# Side-chain replacements in a minibinder against a DUF1579 protein

A tryptophan lies among isoleucines, tyrosines and a phenylalanine on the strands of the target, a DUF1579 domain-containing protein from Rhodospirillales. Facing this surface is a helical minibinder of 65 residues.

Target sequence: MCRIIYRLVVALVLAGTTVTAHKAAHADESQSFLTQEERRNLLVGTWFGETPPTDGGRIQWVVHWKKDGTYSIQFRIYAPDGRTRAHMETGIWGVSGPVYFSATQGWRQGDQMVGTDTAKARFYDAYEILTLKPKLFEYRHYVTGTSYRVRKVRNGFTFPK

Starting binder: MTIKEMVDFLLSNPNAMFAKNVLSIASVKVLREAVKELEKRRKERNTYSVRLVLDVAKVVLKQKE

Folding the sequences together gives this model.
């Protein structure tokens, strides 16, 4: 049956402080500080997240954060009985201090992309960065308190079966 | 994810198409529980996001009943 933990709103699987990003590397090659640009560059790439499977099903997503400040995110949604749905969105993103933020600019509807009305506040989201490491990013939505955890994957990553 | 987690996820991305994609594959039991949770959220704070997701959930539920 479902073993759902409402407490998963706070993703605690990987603990760590990442405000300054990486632990100091070897003394002569790394610095203990990361600039805003360096934090942003950590996120550039392909990342994968998923929820645990339960009575509500499972959601998986692959996000591509691009250097030009755009992103695409693909969702795969699973019912407990194995039926699936896909969803896709695009937009813009950035990092400012402890904040990851985004603005959704469009989503797939059938074979077409539908644009958002950027005058609508609901398409803008801000998240507290909880952990930011080379292969791990955890963040929490400021309004809903929902926490997300993603791991960095290769650019050719496909959804696991 | 739990039904409350599913609702949280939908409210964090209040897009009618995303909500439809998530909810359309849910069972009638899950949909009824989601509607109940969304009605509770609406009573607590009647936001556009809650109304949007609740409207989608009710339409999908009616189609399945």
């Amino acid at each position: 049956m479902c073993r759902i933990i409402y407490r998963l709103v706070v993703a605690l699987v990987l603990a760590g402080t990442t405000v300054t990003a990486h632990k100091a590397a070897h003394a002569d090659e790394s610095q203990s500080f990361l600039t805003q640009e360096e934090r942003r560059n950590l996120l550039v790439g392909t990342w994968f997240g998923e929820t645990p499977p339960t009575d509500g099903g499972r959601i998986q997503w692959v996000v591509h954060w691009k250097k030009d400040g755009t992103y695409s995110i693909q969702f795969r949604i699973y019912a407990p009985d194995g039926r699936t749905r896909a969803h896709m969105e695009t937009g813009i993103w950035g990092v400012s201090g402890p904040v990851y933020f985004s603005a959704t600019q469009g989503w797939r509807q059938g074979d077409q992309m539908v644009g958002t009305d950027t005058a609508k506040a609901r398409f803008y989201d801000a998240y507290e960065i909880l952990t930011l490491k080379p292969k791990l990013f955890e963040y929490r939505h400021y309004v809903t308190g929902t926490s997300y955890r993603v791991r960095k994957v290769r650019n050719g990553f496909t959804f696991p079966k | 994810m739990t039904i409350k987690e599913m609702v949280d996820f939908l409210l964090s991305n209040p897009n009618a198409m995303f909500a439809k994609n998530v909810l359309s594959i849910a069972s009638v039991k899950v949909l009824r529980e989601a509607v109940k949770e969304l009605e509770k959220r609406r009573k607590e704070r009647n936001t556009y996001s809650v109304r949007l997701v609740l409207d989608v959930a009710k339409v999908v539920l009616k189609q399945k009943e």

All structures and binding effects here are computed, and confirming them would take experiments. Each variant is made from, and compared with, the running best, initially the starting binder. Residues belong to the binder unless assigned to the target.

## K to R at position 4, E to L at 5, N to E at 21

Do these replacements leave affinity intact?

Result: No, predicted affinity drops. N21, in helix 2, hydrogen-bonds to target H87 and the backbone of target A86, while K4 and E5 have no steady partners. Glutamate lacks the amide's hydrogen-bond donor, a possible cause, but the variant's pose is uncertain and no replacement is isolated.

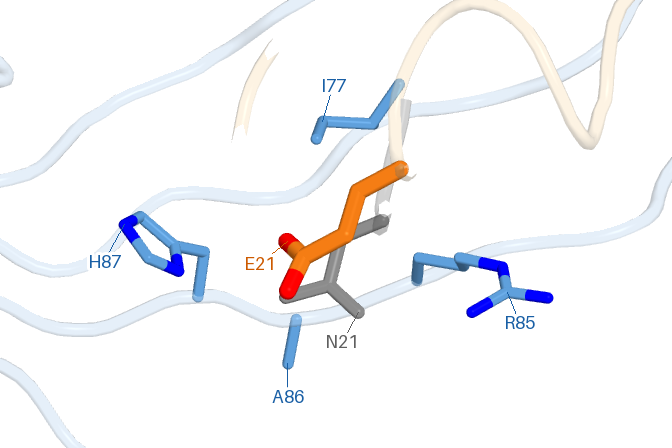
N to E at position 21, with the old side chain gray, the new one orange, and target I77, R85, A86 and H87 blue. Only one of the repeated predictions is pictured each time, with dashes for its possible hydrogen bonds; only those that persist from model to model count as bonds in the text.

## D to F at position 8, M to N at 17, N to D at 21

Does this variant enhance binding?

Result: No, it reduces modelled binding and cannot be placed reliably. D8 only grazes target T146, but M17 rests against target H87, W107 and Q109. Shortening that side chain could cost packing, and an acid again replaces the amide at 21.

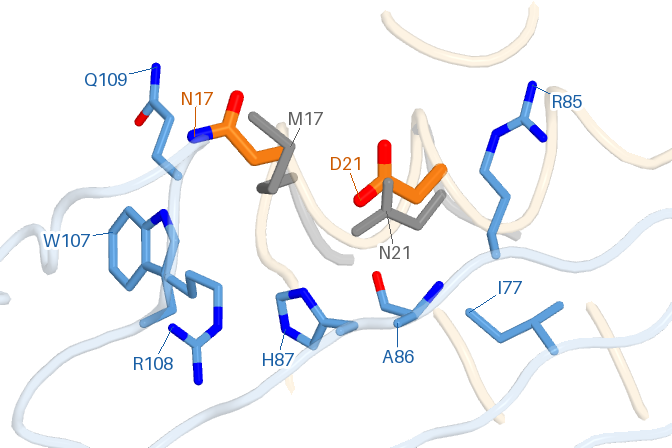
N to D at position 21 and M to N at 17, overlaid on the earlier pose near target A86, H87 and W107.

## F to Y at position 18

Should this replacement be avoided?

Result: Yes, predicted binding drops sharply. F18, in helix 2, sits against target F75 and H87. Tyrosine adds only a hydroxyl, yet no dependable pose emerges, suggesting that this spot lacks room or a suitable partner for it.

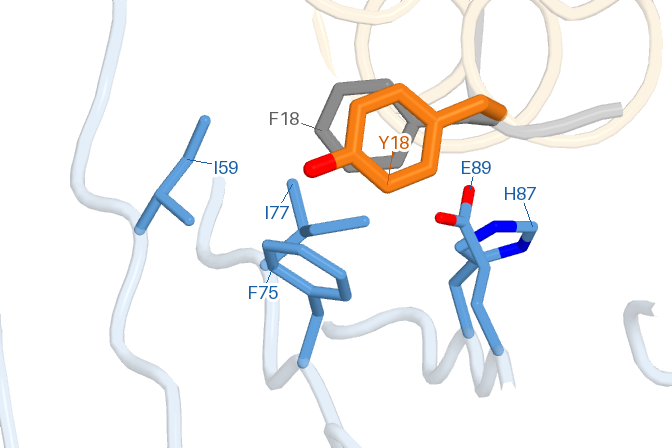
Y replacing F18, overlaid on the earlier pose near target F75, H87 and E89.

## K to R at position 64

Does this variant hold onto the target as well as before?

Result: No, it is expected to hold less well. K64, in helix 4, lies near the similarly charged target R83. Arginine preserves that charge, so the old contact does not explain the loss, and the new arrangement is unclear.

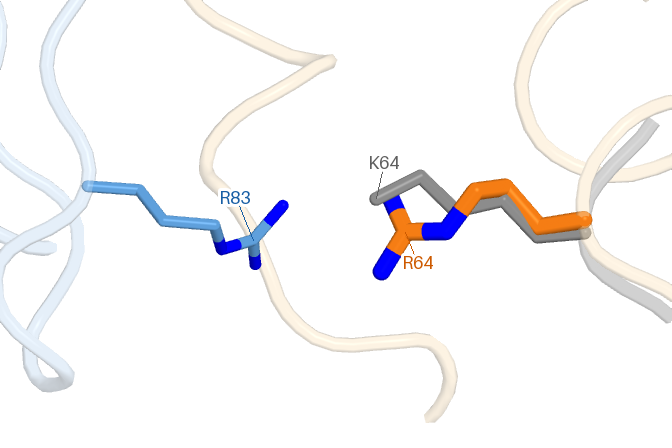
R replacing K64, overlaid on the earlier pose beside target R83.

## N to S at position 13, I to P at 25, V to I at 30

Is affinity intact after these replacements?

Result: No, computed affinity falls. N13 hydrogen-bonds to target E89, V30 skims target D55, and I25 nestles against target residues including I77 and A79. Proline may distort helix 2 and its backbone hydrogen bond to target R83, though without a trustworthy pose the cause stays open.

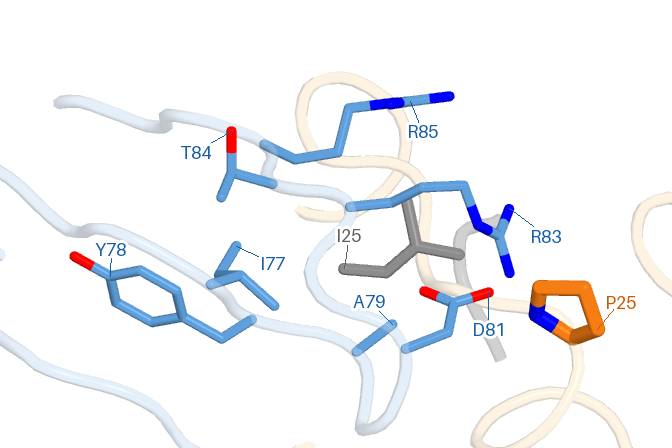
P replacing I25, overlaid on the earlier pose near target I77, A79 and R83.

## E to V at position 5, D to F at 8, M to D at 17

Does this combination enhance binding?

Result: No, predicted binding weakens, and the binder's placement is uncertain. Of the original residues, only M17 has substantial contacts. Putting a charge against target W107 may be costly, although the helix 1 replacements could also contribute.

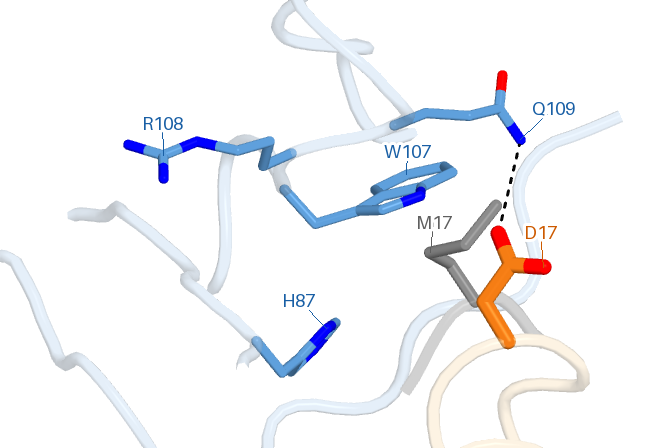
D replacing M17, near target H87, W107 and Q109.

## L to Q at position 11, N to K at 15, I to W at 25

Should these replacements be avoided?

Result: Yes, modelled binding is far weaker. L11 brushes target T144, and N15 leans on target W107. Tryptophan may be too bulky for the place I25 fills beside target I77 and A79, but no reliable structure supports assigning blame.

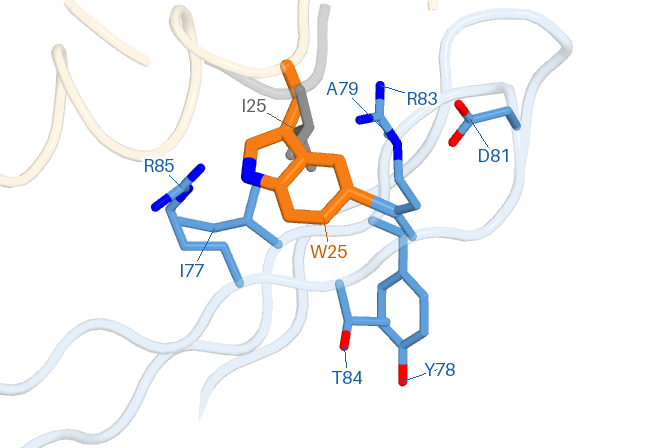
W replacing I25, near target I77, A79 and R85.

## N to R at position 13, A to Y at 26

Does the binder still hold on as well?

Result: Yes, and it is predicted to hold better. At loop position 13, a hydrogen bond to target E89 becomes a salt bridge, and the longer side chain reaches target D125. Y26 meets target P80, whereas alanine hardly reaches target R83. Either gain could be responsible, and both replacements enter the running best.

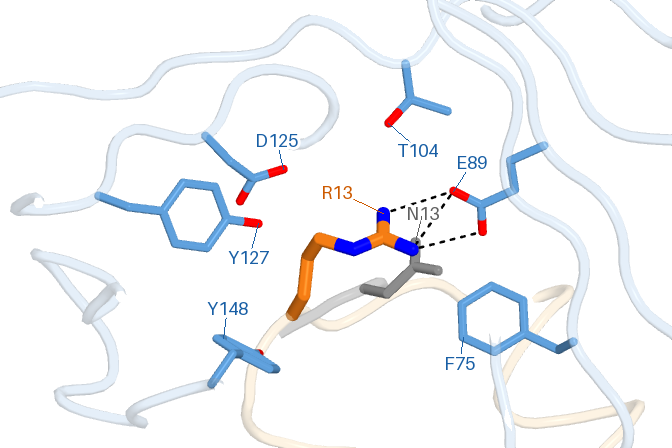
R replacing N13, near target F75, E89 and D125.

## M to T at position 17

Does this replacement leave affinity intact?

Result: Yes, computed affinity is about the same. Threonine keeps contact with target H87 and W107, and a new hydrogen bond to the latter may offset losing target Q109. The running best retains methionine.

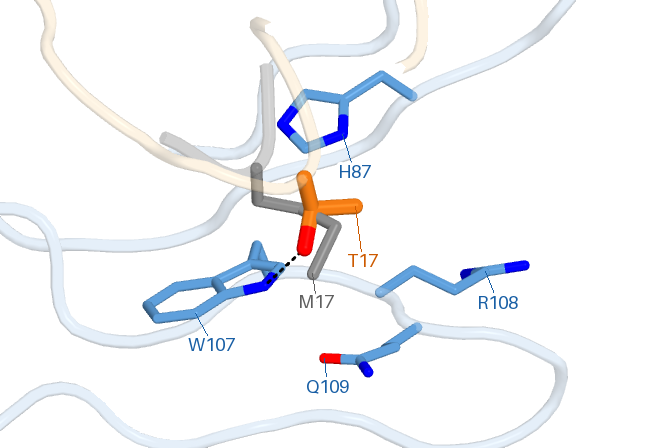
T replacing M17, near target H87, W107 and Q109.

## S to D at position 12, M to T at 17, R to K at 42

Does this variant strengthen binding?

Result: No, it lowers predicted binding. S12, in helix 1, bonds to target T144 and Y148, partly through backbone atoms; the D12 side chain bonds to both and to target T146. T17 again bonds to target W107, and position 42 has no lasting contact either way. These contacts do not explain the decline.

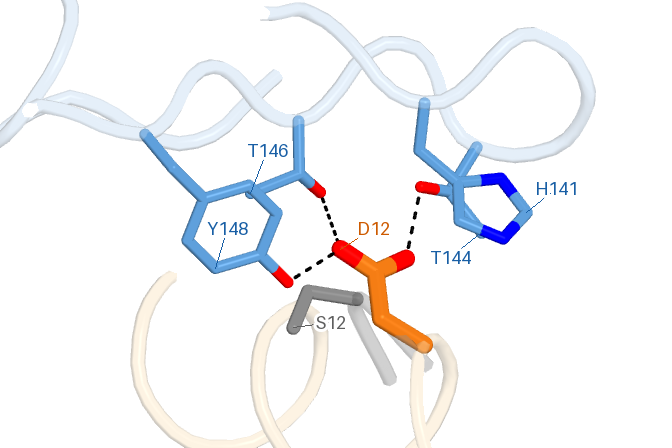
D replacing S12, near target H141, T144, T146 and Y148.

## E to S at position 5, F to L at 18

Should this pair be avoided?

Result: Yes, modelled binding drops. Position 5 loses only glancing contacts. L18 still touches target F75 and H87 but no longer reaches target I59, so leucine may fill the space less well than a flat ring.

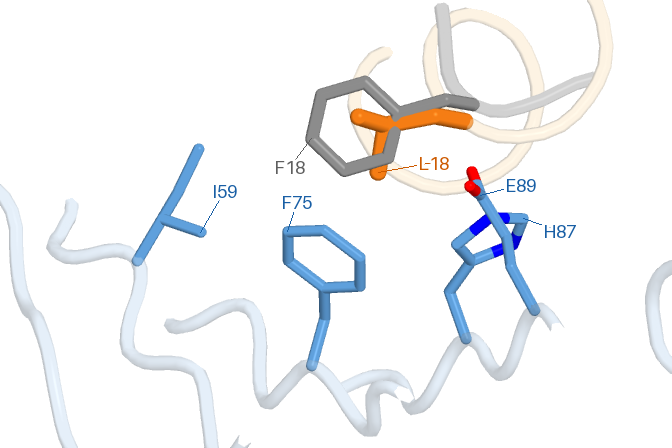
L replacing F18, near target I59, F75 and H87.

## S to D at position 12, M to T at 17, V to T at 30

Does this variant keep its hold on the target?

Result: Yes, and its predicted hold improves. D12 and T17 repeat the bonds just described. T30, in helix 3, touches and hydrogen-bonds to target D55, where valine has no steady contact. The variant with K42 and V30 fares worse, which points toward the new hydroxyl without fully isolating it. All three replacements are carried forward.

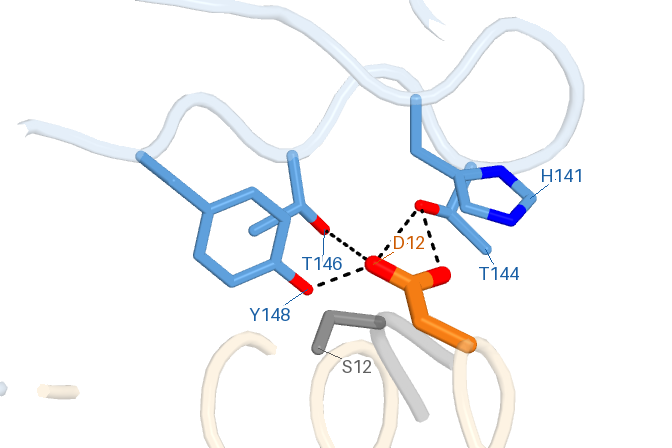
D replacing S12, beside target H141, T144, T146 and Y148.

## F to A at position 18

Does affinity stay intact with alanine here?

Result: No, computed affinity falls steeply. Alanine keeps contact with target H87 but loses target F75. Removing the ring probably leaves a gap that new hydrogen bonds from N15 and N21 cannot compensate for.

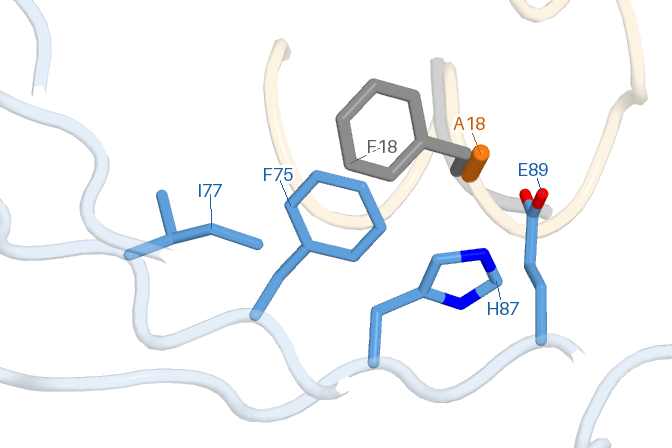
A replacing F18, near target F75, I77 and H87.

## D to E at position 8, F to D at 9

Does this pair enhance binding?

Result: No, it greatly reduces predicted binding and leaves the pose unresolved. D8 touches target T144, while F9, in helix 1, lies against target T51, I59, W61 and Y148. A carboxylate on that largely nonpolar patch seems a likelier cause than the conservative replacement beside it.

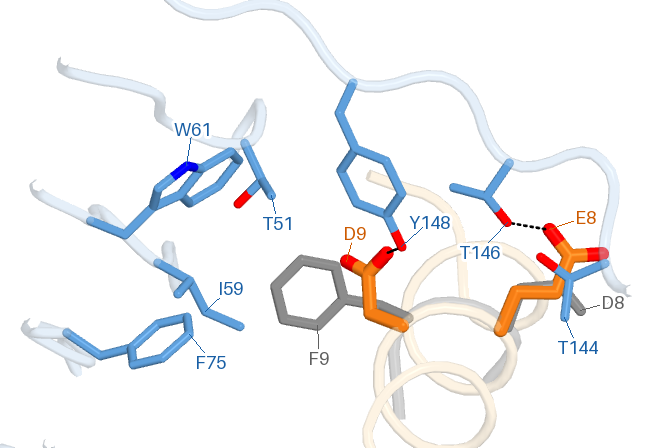
D replacing F9 and E replacing D8, near target I59, W61, T144 and Y148.

## M to L at position 1, D to M at 12, V to I at 22

Should this combination be avoided?

Result: Yes, modelled binding drops heavily. Position 1 loses its backbone bonds to target P52, P53 and T54, and methionine gives up the hydrogen bonds of D12. Position 22 stays against target I59 and I77. The pose shifts and F9 loses much of its packing, so individual effects are hard to separate.

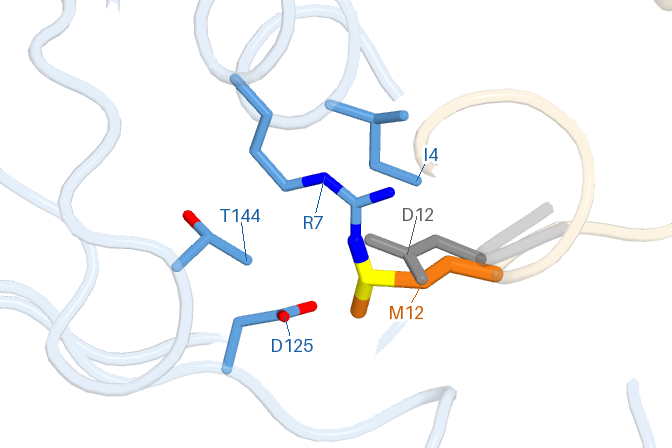
M replacing D12, with the old binder overlaid on the new pose near target I4, R7, D125 and T144.

## F to Y at position 18, T to V at 30

Does this variant hold on as well as the running best?

Result: No, it is expected to hold far less well, and no convincing pose appears. Valine cannot make threonine's hydrogen bond to target D55. Tyrosine beside target F75 and H87 is already unfavorable alone, so both may contribute.

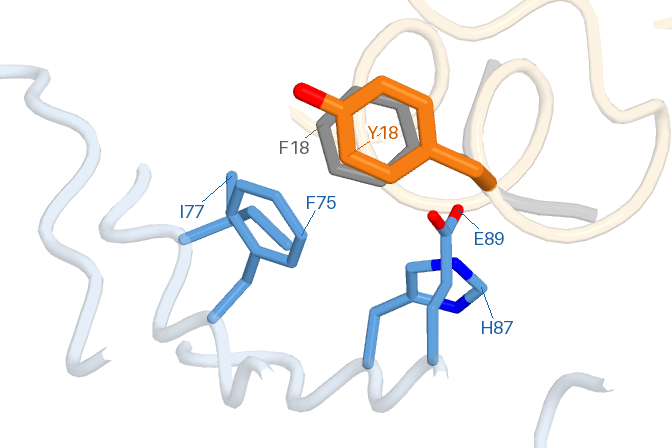
Y replacing F18, near target F75, I77 and H87.

## Y to F at position 48

Does removing this hydroxyl leave affinity intact?

Result: No, predicted affinity is much lower. Either ring, projecting from helix 4, lies against target R122, so the contacts leave this large loss unexplained.

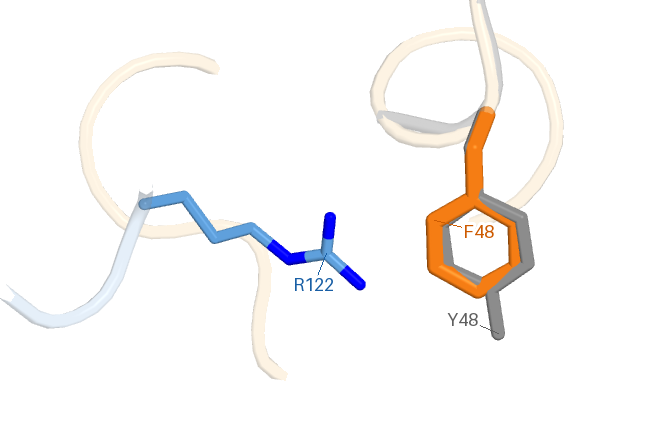
F replacing Y48, with the old binder overlaid on the new pose beside target R122.

## D to S at position 8

Does this replacement enhance binding?

Result: Yes, it enhances computed binding. Aspartate presses against target T144, whereas serine only skims target T144 and T146. Elsewhere, F18 gains target I77 and T17 loses target W107. Removing a charge from the interface edge may lower the cost of shedding water. S8 joins the running best.

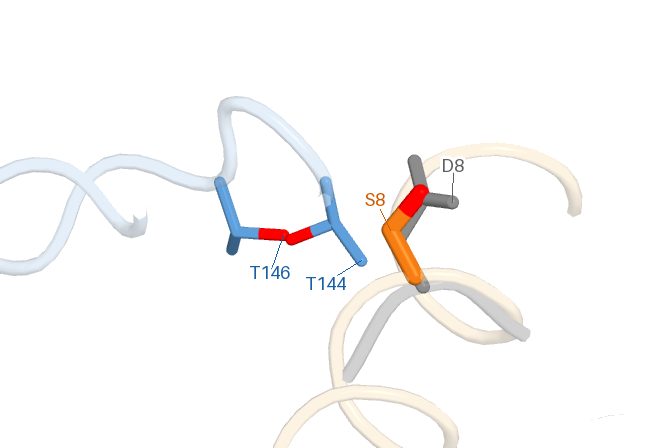
S replacing D8, near target T144 and T146.

## T to Q at position 30

Should glutamine be avoided here?

Result: Yes, predicted binding falls sharply. The hydrogen bond and packing with target D55 dwindle to a faint touch, and M1 and F9 also lose contacts. Glutamine is polar too, but probably too long to reproduce threonine's geometry.

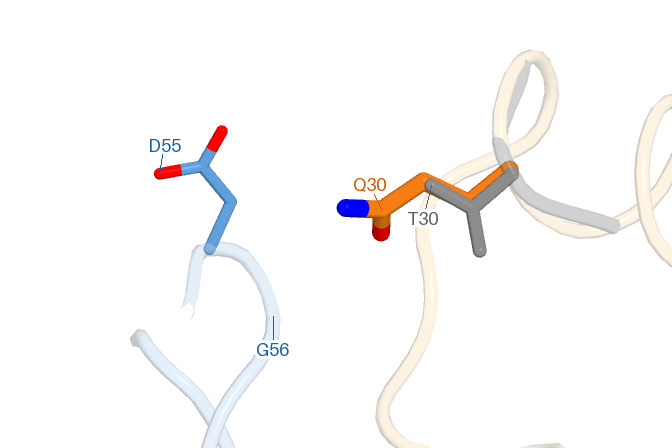
Q replacing T30, near target D55 and G56.

## What this target wants from a binder

The overall best design carries S8, D12, R13, T17, Y26 and T30. It is predicted to bind far better than the start, with a confidently modelled interface.

Final binder: MTIKEMVSFLLDRPNATFAKNVLSIYSVKTLREAVKELEKRRKERNTYSVRLVLDVAKVVLKQKE

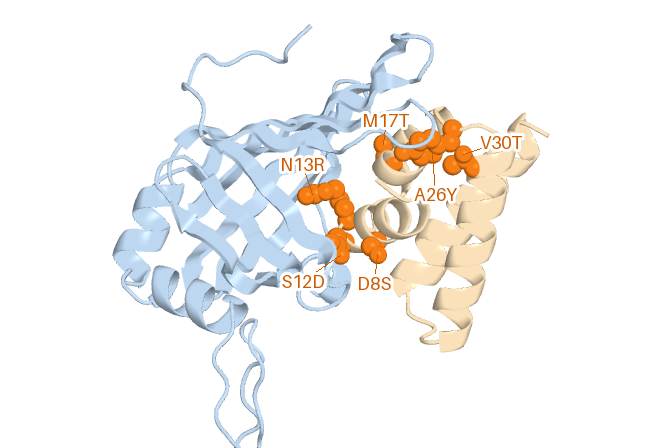
The final complex, with the target pale blue, the binder pale orange and side chains that differ from the start as orange spheres.

The predictions favor a nonpolar center over the target's strands: F9 against target I59, W61 and Y148, F18 against target F75, I77 and H87, and branched V22 and I25 around target I77. The evidence is clearest for phenylalanine at 18, where both tyrosine and alanine alone are very costly.

Around that center, they favor well-matched polar groups: aspartate at 12 for target T144, T146 and Y148, arginine at 13 for target E89, and threonine at 30 for target D55. These arrive in combinations, so individual credit is uncertain, although replacing T30 alone supports its role. The predictions also favor a small, neutral serine at 8, tyrosine at 48 beside target R122, and keeping the M1 backbone bonded to target P53 and T54. Position 17 accepts methionine or threonine.

They disfavor glutamine at 30, phenylalanine at 48 and arginine at 64. More tentatively, since these occur only alongside other replacements, they argue against acids at 9, 17 or 21 and proline or tryptophan at 25.